Biochemist: The target is a clan AA aspartic protease from Methanomicrobia: MIEGFVNDGLEPMVELELITEGETEKIFAVVDTGFNGHLCLAENQIDKMDLTYVGTDLFELGNGEVVENDVFSGRIIFDERECDVLTIISTSPDVLIGTSLLKTKTFLVDFVDRKVRIKDKEARQ

The starting design is a 64-residue minibinder: MRKELEKRLERQLNYLNIQINFFPYGKDPEGKYGEPGKMTKIKAKVMISIIRKIIKLIEKLEKL

Predicted starting complex, target first:
Amino acid sequence: MIEGFVNDGLEPMVELELITEGETEKIFAVVDTGFNGHLCLAENQIDKMDLTYVGTDLFELGNGEVVENDVFSGRIIFDERECDVLTIISTSPDVLIGTSLLKTKTFLVDFVDRKVRIKDKEARQ
Amino acid sequence: MRKELEKRLERQLNYLNIQINFFPYGKDPEGKYGEPGKMTKIKAKVMISIIRKIIKLIEKLEKL
């Protein structure tokens, strides 16, 4: 389970770890349900991962706009698990987590208490 | 120590080689992306990042 917070801009924030050989680094990312990829990195995060170019793909942004971007492969720790991800890199300072990382999870945002939770869907109760 | 640093260096060199060869010359190792790659600012920044890691590894090896 991941616990996060709602920032002053009313954005849901969670932590993840970027992996390069021999090192991990914790960063904060905005959970963006309008982004259909795994990860969108800011340019200043490039050094924190071992990225390899994969190709070009189409992505839907939060405003419904579809853009074509260069796609890279890398590794992160998300919800205490190391996983392979595909990421794009933007000029925005924000790091985004998209719905491709959430497809097996539930995502709860409490705007009153400013709390965020991401957890695996329970198989039964 | 030296063997571990040499393995890391070899991996970073391989990452750089993948970037250079993947699409700059119209090759696609999986055949899924058929168009020639263009050099972009972001691709160049990723290559620079790999090169910086290579420099750091070489500096560590020189101190052994």
């Amino acid at each position: 389970m991941i616990e996060g917070f709602v920032n002053d801009g009313l954005e849901p924030m969670v932590e993840l770890e970027l992996i390069t050989e021999g090192e991990t680094e914790k960063i904060f990312a905005v959970v963006d349900t309008g982004f259909n990829g795994h990860l969108c990195l800011a340019e200043n995060q490039i050094d924190k991962m071992d990225l390899t170019y994969v190709g070009t793909d189409l992505f839907e942004l939060g405003n419904g706009e579809v853009v074509e971007n260069d796609v890279f492969s890398g590794r992160i720790i998300f919800d205490e698990r190391e996983c392979d991800v595909l990421t794009i890199i933007s000029t925005s300072p924000d790091v985004l987590i998209g719905t491709s990382l959430l497809k097996t999870k539930t995502f709860l945002v409490d705007f009153v208490d400013r709390k965020v939770r991401i957890k695996d869907k329970e198989a039964r109760q | 120590m030296r063997k571990e640093l040499e393995k890391r260096l070899e991996r970073q060199l391989n990452y750089l080689n993948i970037q250079i060869n993947f699409f700059p010359y119209g090759k696609d190792p999986e055949g899924k992306y058929g168009e020639p790659g263009k050099m972009t600012k972001i691709k160049a920044k990723v290559m620079i990042s790999i090169i910086r890691k290579i420099i750091k590894l070489i500096e560590k090896l020189e101190k052994l």

How does it sit?

Structural biologist: It presents two helices and a connecting loop. The first helix runs past target Glu21 and Asp50 to the strand carrying Thr52 through Gly55, which the loop also touches. The second meets target Ile46, Leu51, Phe72 and Ile89 with nonpolar side chains, and Glu43, Asp47 and Asp50 with basic ones. Every structure and binding effect we discuss is computed, not measured.

Biochemist: What does p.Arg11Lys/p.Lys43Asn do to the binder?

Structural biologist: In the first helix, Arg11 forms a salt bridge with target Glu21. In the second, Lys43 lies against target Tyr53 and Asp70, hydrogen-bonding to the tyrosine. The variant is predicted to bind about as well, so the parent stays. Lys11 makes no lasting contact, and Asn43 hydrogen-bonds to Asp70. Binder Arg8 and Gln12 pick up Glu21, perhaps compensating.

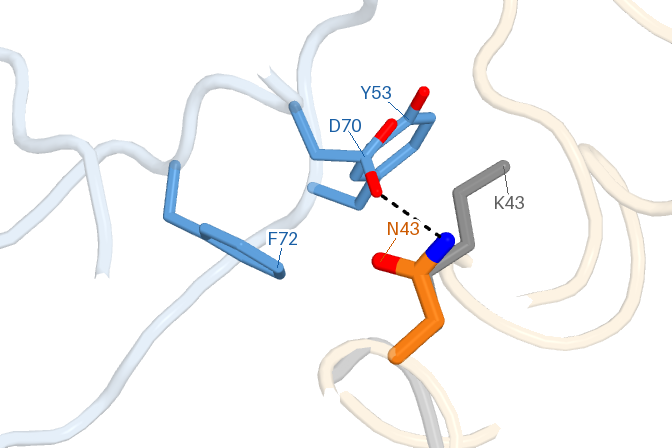
Binder p.Lys43Asn is shown near target Tyr53, Asp70 and Phe72, with the old side chain gray, the new one orange and target residues blue. These views use one predicted model apiece and draw its polar contacts as dashes; the text goes by what most predictions agree on, which may be fewer bonds.

Biochemist: What about reversing a charge with p.Arg52Glu?

Structural biologist: Arg52, in the second helix, pairs with target Asp47. The change is a predicted loss, and the variant cannot be placed reliably. Glutamate probably turns an attraction into repulsion.

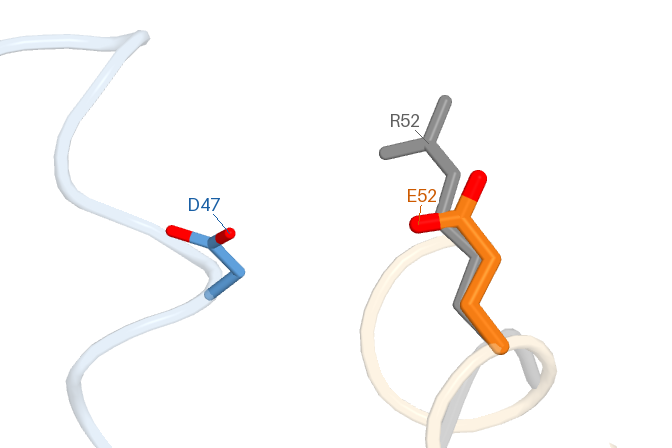
Binder p.Arg52Glu is shown with target Asp47.

Biochemist: And p.Gln12Arg?

Structural biologist: Gln12 hydrogen-bonds from the first helix to target Asp50. Arginine is disfavored by the calculation, leaving the binding arrangement uncertain. An acidic neighbor evidently does not guarantee that a positive charge helps; the longer side chain may fit poorly.

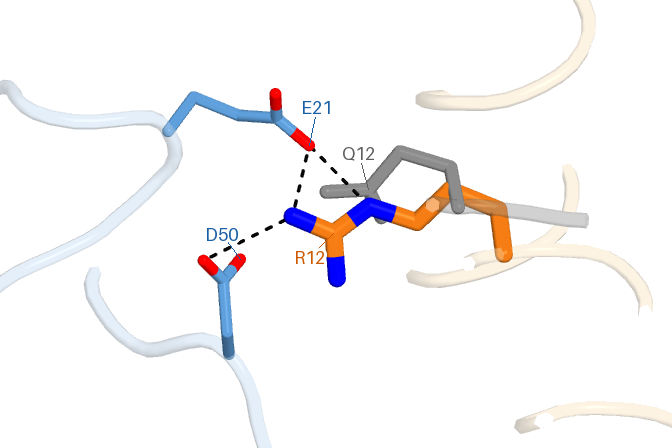
Binder p.Gln12Arg appears beside target Glu21 and Asp50.

Biochemist: How does p.Lys43Met compare?

Structural biologist: It removes the amine that hydrogen-bonds to target Tyr53, on a side chain that also contacts Asp70. The calculation shows essentially no difference, and the parent is retained. Methionine rests against both residues, while binder Tyr33 loses touch with the target strand. The lysine's charge appears dispensable.

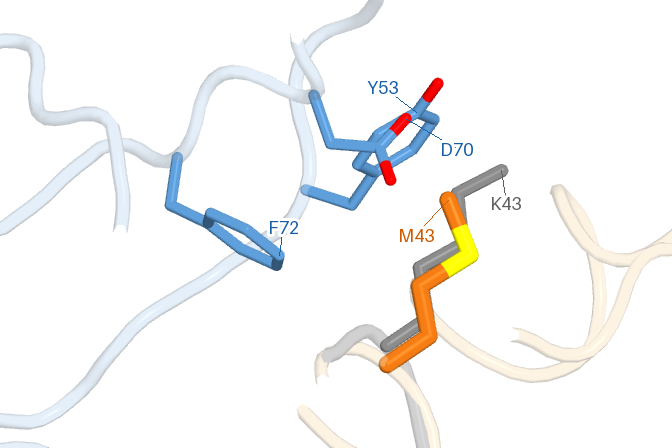
Binder p.Lys43Met is drawn among target Tyr53, Asp70 and Phe72.

Biochemist: What happens with p.Arg8Phe?

Structural biologist: In the parent, this first-helix arginine only grazes target Glu21 and Gly22. The variant underperforms in silico, with no dependable placement. Such slight contacts hardly explain that, though arginine may supply longer-range attraction to the acidic surface.

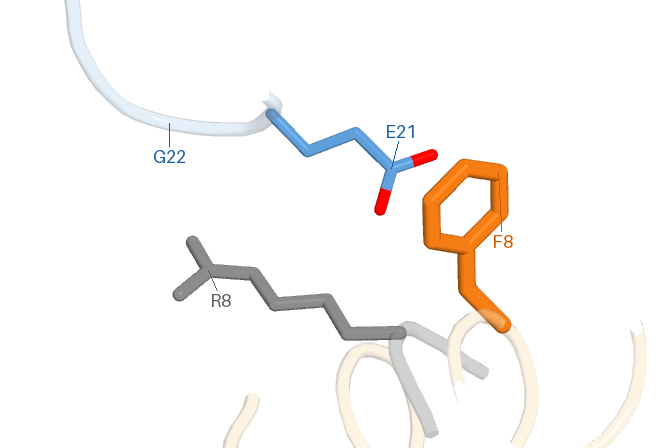
Binder p.Arg8Phe is shown near target Glu21 and Gly22, with the variant overlaid on the parent's pose.

Biochemist: And p.Tyr33Thr, in the loop?

Structural biologist: Tyr33 lies over target Val54 and Gly55. Predicted binding is about level, so tyrosine stays. Threonine has no persistent partner, while binder Arg8 and Gln12 engage target Glu21. Either the ring contributes little or those contacts offset its removal.

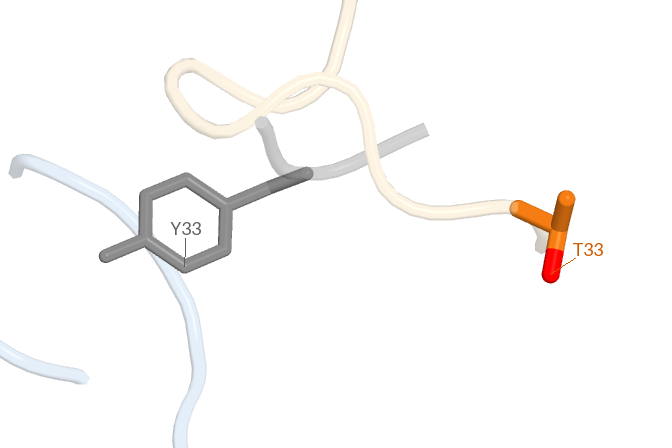
Binder p.Tyr33Thr is shown with the parent overlaid on the variant's pose and no target residue near enough to draw.

Biochemist: What does p.Tyr15Arg do?

Structural biologist: Tyr15, in the first helix, leans on target Asp50 and Thr52. This variant is a better predicted binder and becomes the parent. Arg15 keeps contact with Asp50 and forms a salt bridge with target Glu21, although binder Gln19 loses some of its hold on the strand. A flexible, positive side chain plausibly suits this acidic patch better than a ring.

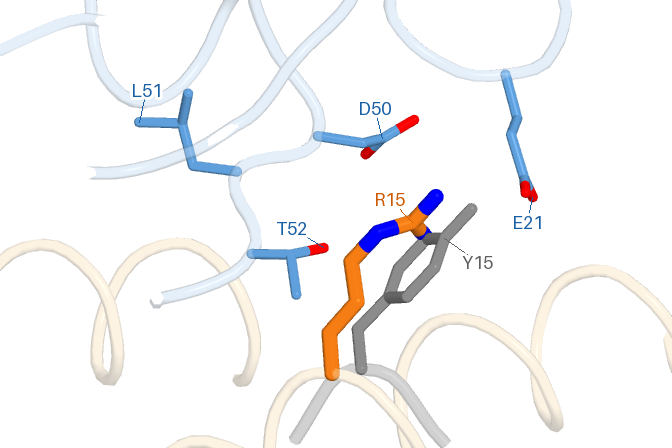
Binder p.Tyr15Arg is shown with target Glu21, Asp50, Leu51 and Thr52.

Biochemist: What about the isomer swap p.Ile42Leu?

Structural biologist: Ile42, early in the second helix, nestles against target Glu43, Phe72 and Ile89. Leucine is a predicted loss, and its pose is unresolved. Since both residues are hydrophobic and equal in size, the position of the branch probably matters.

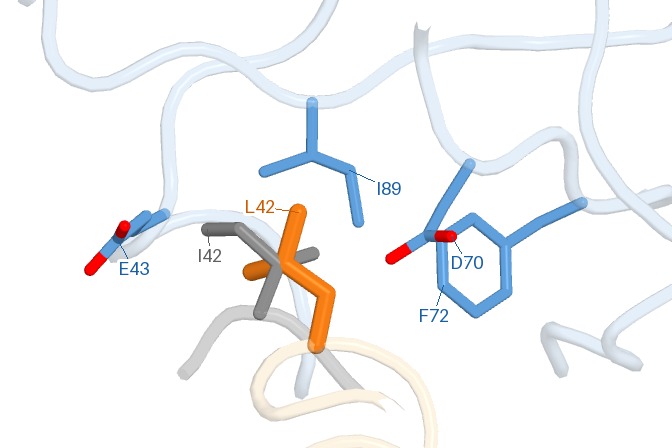
Binder p.Ile42Leu sits among target Glu43, Asp70, Phe72 and Ile89.

Biochemist: And p.Lys53Phe?

Structural biologist: From the second helix, Lys53 makes a salt bridge with target Asp50 and a hydrogen bond to the backbone of target Met49. The calculation strongly disfavors phenylalanine and yields no trustworthy arrangement. The ring can replace neither interaction and may crowd a polar site.

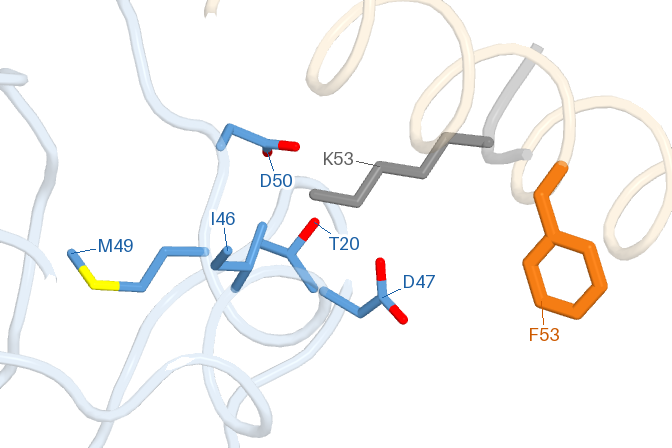
Binder p.Lys53Phe is overlaid on the parent's pose beside target Thr20, Ile46, Asp47, Met49 and Asp50.

Biochemist: How does a small residue fare there, with p.Lys53Ala?

Structural biologist: It removes the same links to target Met49 and Asp50. This is a poorer predicted binder too, though less severely, and again its placement is uncertain. Bulk alone therefore cannot explain both results; the lysine's amine seems important in itself.

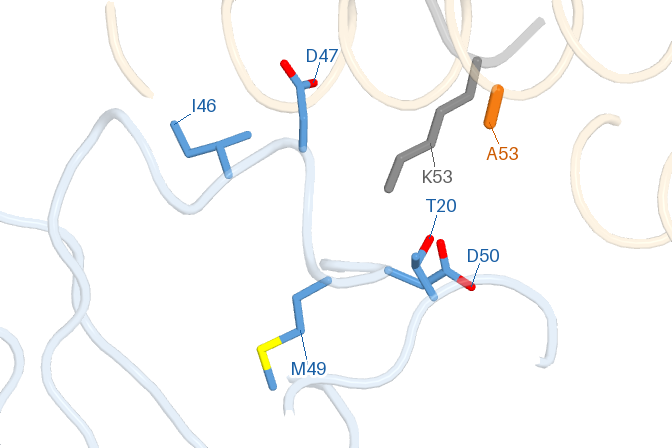
Binder p.Lys53Ala is shown with target Thr20, Ile46, Asp47, Met49 and Asp50.

Biochemist: What comes of p.Gln19Leu?

Structural biologist: In the current parent, Gln19 rests on target Tyr53 from the first helix, without its original backbone hydrogen bonds. The variant outperforms it in silico and is carried forward. Leucine contacts the same tyrosine, and binder Tyr33 gains contacts with target Val54, Val71 and Leu86. A nonpolar side chain likely covers the ring more cheaply than an amide that must shed water.

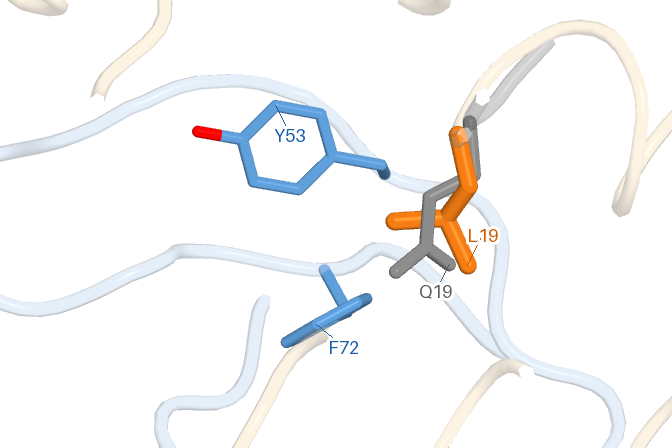
Binder p.Gln19Leu appears beside target Tyr53 and Phe72.

Biochemist: And p.Ile42Tyr?

Structural biologist: That replaces the isoleucine against target Glu43, Phe72 and Ile89. The predicted loss is large. Tyrosine hydrogen-bonds to Glu43 and the backbone of target Thr91, and touches Ile89 and Ser90, but leaves Phe72. Binder Arg15 also trades target Glu21 for Asp50. Together with the leucine result, this suggests a shape-selective site where new hydrogen bonds cannot repay a poor fit.

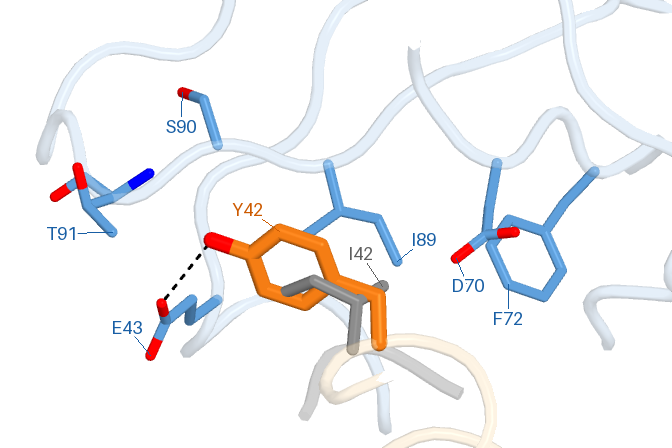
Binder p.Ile42Tyr is drawn with target Glu43, Asp70, Phe72, Ile89, Ser90 and Thr91.

Biochemist: What about p.Ile50Tyr?

Structural biologist: Ile50, in the second helix, just brushes target Leu51. Neither version is clearly favored by the calculation, so the parent stands. Tyrosine lies against Leu51 and hydrogen-bonds to its backbone, but binder Val46 loses that residue and Arg15 shifts its polar contacts. The gains and losses may cancel.

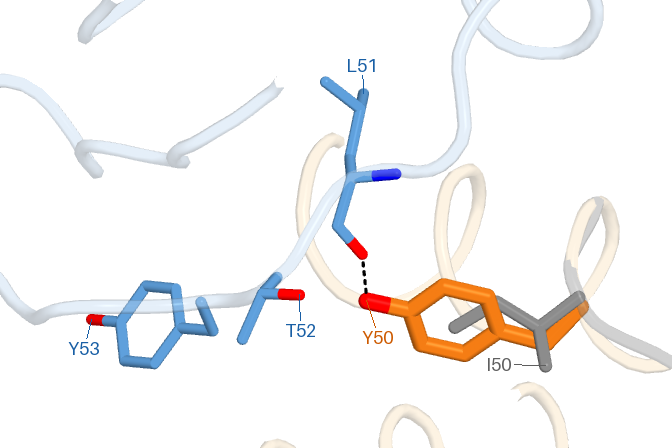
Binder p.Ile50Tyr is shown near target Leu51, Thr52 and Tyr53.

Biochemist: How does p.Pro24Val/p.Lys43Met fare?

Structural biologist: Pro24, at the end of the first helix, scarcely reaches target Val54. Lys43 now has a salt bridge with target Asp70 as well as its hydrogen bond to Tyr53. The pair gives a predicted gain, and both enter the parent. Val24 has no stable target contact, while Met43 touches Tyr53, Asp70 and target Phe72. Binder Phe23 and Tyr33 also meet Tyr53, though Arg11 and Arg15 lose their salt bridges to target Glu21. Better nonpolar packing or an altered backbone without proline could be responsible. Methionine alone made no clear difference in an earlier parent, and valine is untested alone, so neither can take the credit.

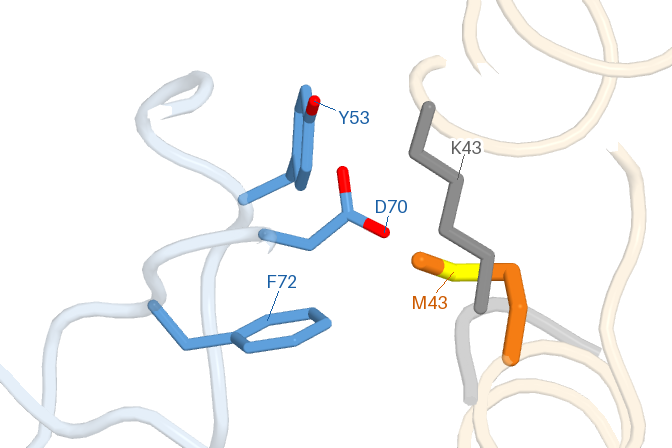
Binder p.Lys43Met is shown against target Tyr53, Asp70 and Phe72.

Biochemist: And p.Glu30Gln?

Structural biologist: Glu30 is a loop residue with no regular target partner. Glutamine is favored by the calculation and is adopted. It hydrogen-bonds to the backbone of target Val54. Binder Ile18 and Pro29 settle onto target Tyr53 as Phe23 and Tyr33 leave it. The amide can donate a hydrogen bond where a carboxylate cannot, and removing negative charge may also help near this acidic target.

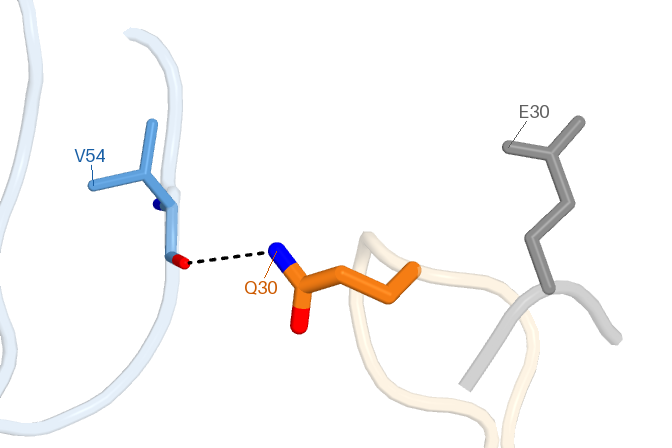
Binder p.Glu30Gln is shown with target Val54, with the parent overlaid on the variant's pose.

Biochemist: What does p.Phe22Met/p.Met43Glu do?

Structural biologist: Phe22, in the first helix, contacts target Tyr53, while Met43 spans target Tyr53, Asp70 and Phe72. The combination underperforms in silico. Met22 still reaches Tyr53, but the new glutamate loses both rings and sits close to the like-charged Asp70. Binder Gln30 also loses its backbone hydrogen bond. Repulsion is a plausible cause, though the two changes cannot be separated.

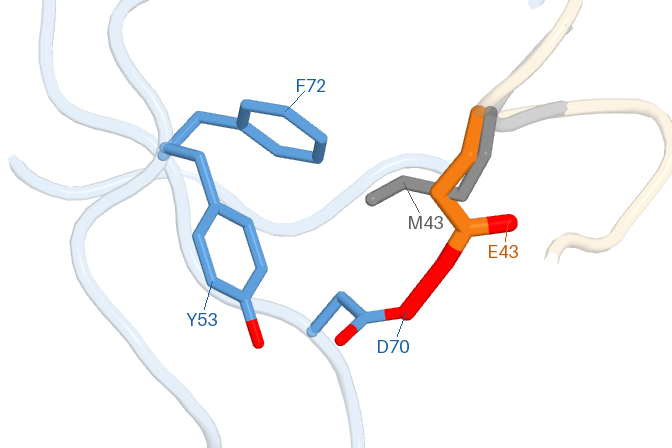
Binder p.Met43Glu is drawn among target Tyr53, Asp70 and Phe72.

Biochemist: And p.Gly34Val?

Structural biologist: Gly34 lies in the loop, without sustained target contact. Predicted binding barely moves, and glycine is kept. Valine finds no partner either, which probably explains the indifference.

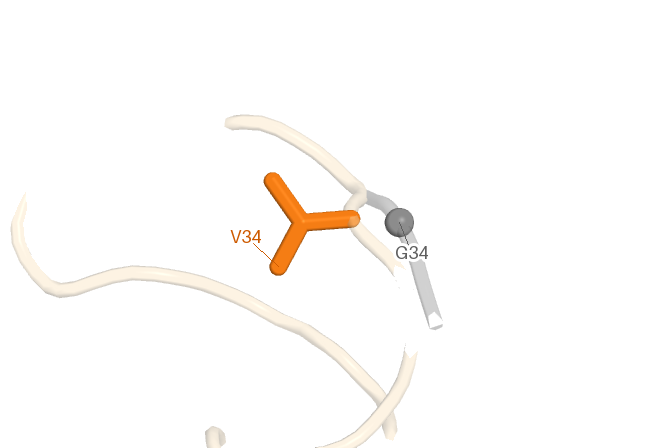
Binder p.Gly34Val is shown with no target residue close enough to draw.

Biochemist: Which design comes out best overall?

Structural biologist: The one carrying p.Tyr15Arg/p.Gln19Leu/p.Pro24Val/p.Glu30Gln/p.Lys43Met. It is a far better predicted binder than the start, and its interface is modelled with confidence.

Its sequence is: MRKELEKRLERQLNRLNILINFFVYGKDPQGKYGEPGKMTKIMAKVMISIIRKIIKLIEKLEKL

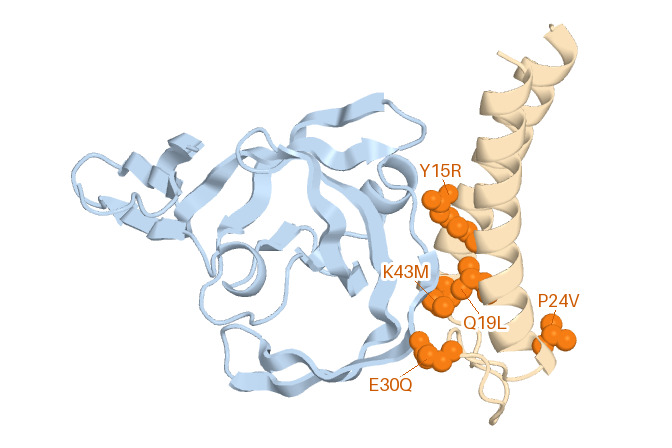
The final complex shows the target in pale blue and the binder in pale orange, with side chains that differ from the start as orange spheres.

Biochemist: So what does this target want from a binder?

Structural biologist: The predictions favor nonpolar packing bordered by well-placed basic and polar groups. Target Tyr53 is covered by binder Ile18, Leu19, Phe22, Pro29 and Met43. Binder Met43 and Val46 meet target Phe72, while position 42, against target Ile89, prefers isoleucine to leucine or tyrosine.

On the acidic side, they favor keeping binder Arg8 by target Glu21, Arg52 by Asp47 and Lys53 by Asp50, with Lys45 pairing with Glu43. Arginine also suits binder position 15, which ends up against target Asp50 and Thr52. Neutral amides suit binder positions 12 and 30, the latter reaching the backbone of target Val54.

The calculations argue against acidic side chains facing target Asp47 and probably Asp70, against nonpolar replacements for binder Arg8 or Lys53, and against adding arginine wherever an acid is nearby. Extra contacts alone are a poor guide, because the predictions appear to reward fit and matching chemistry.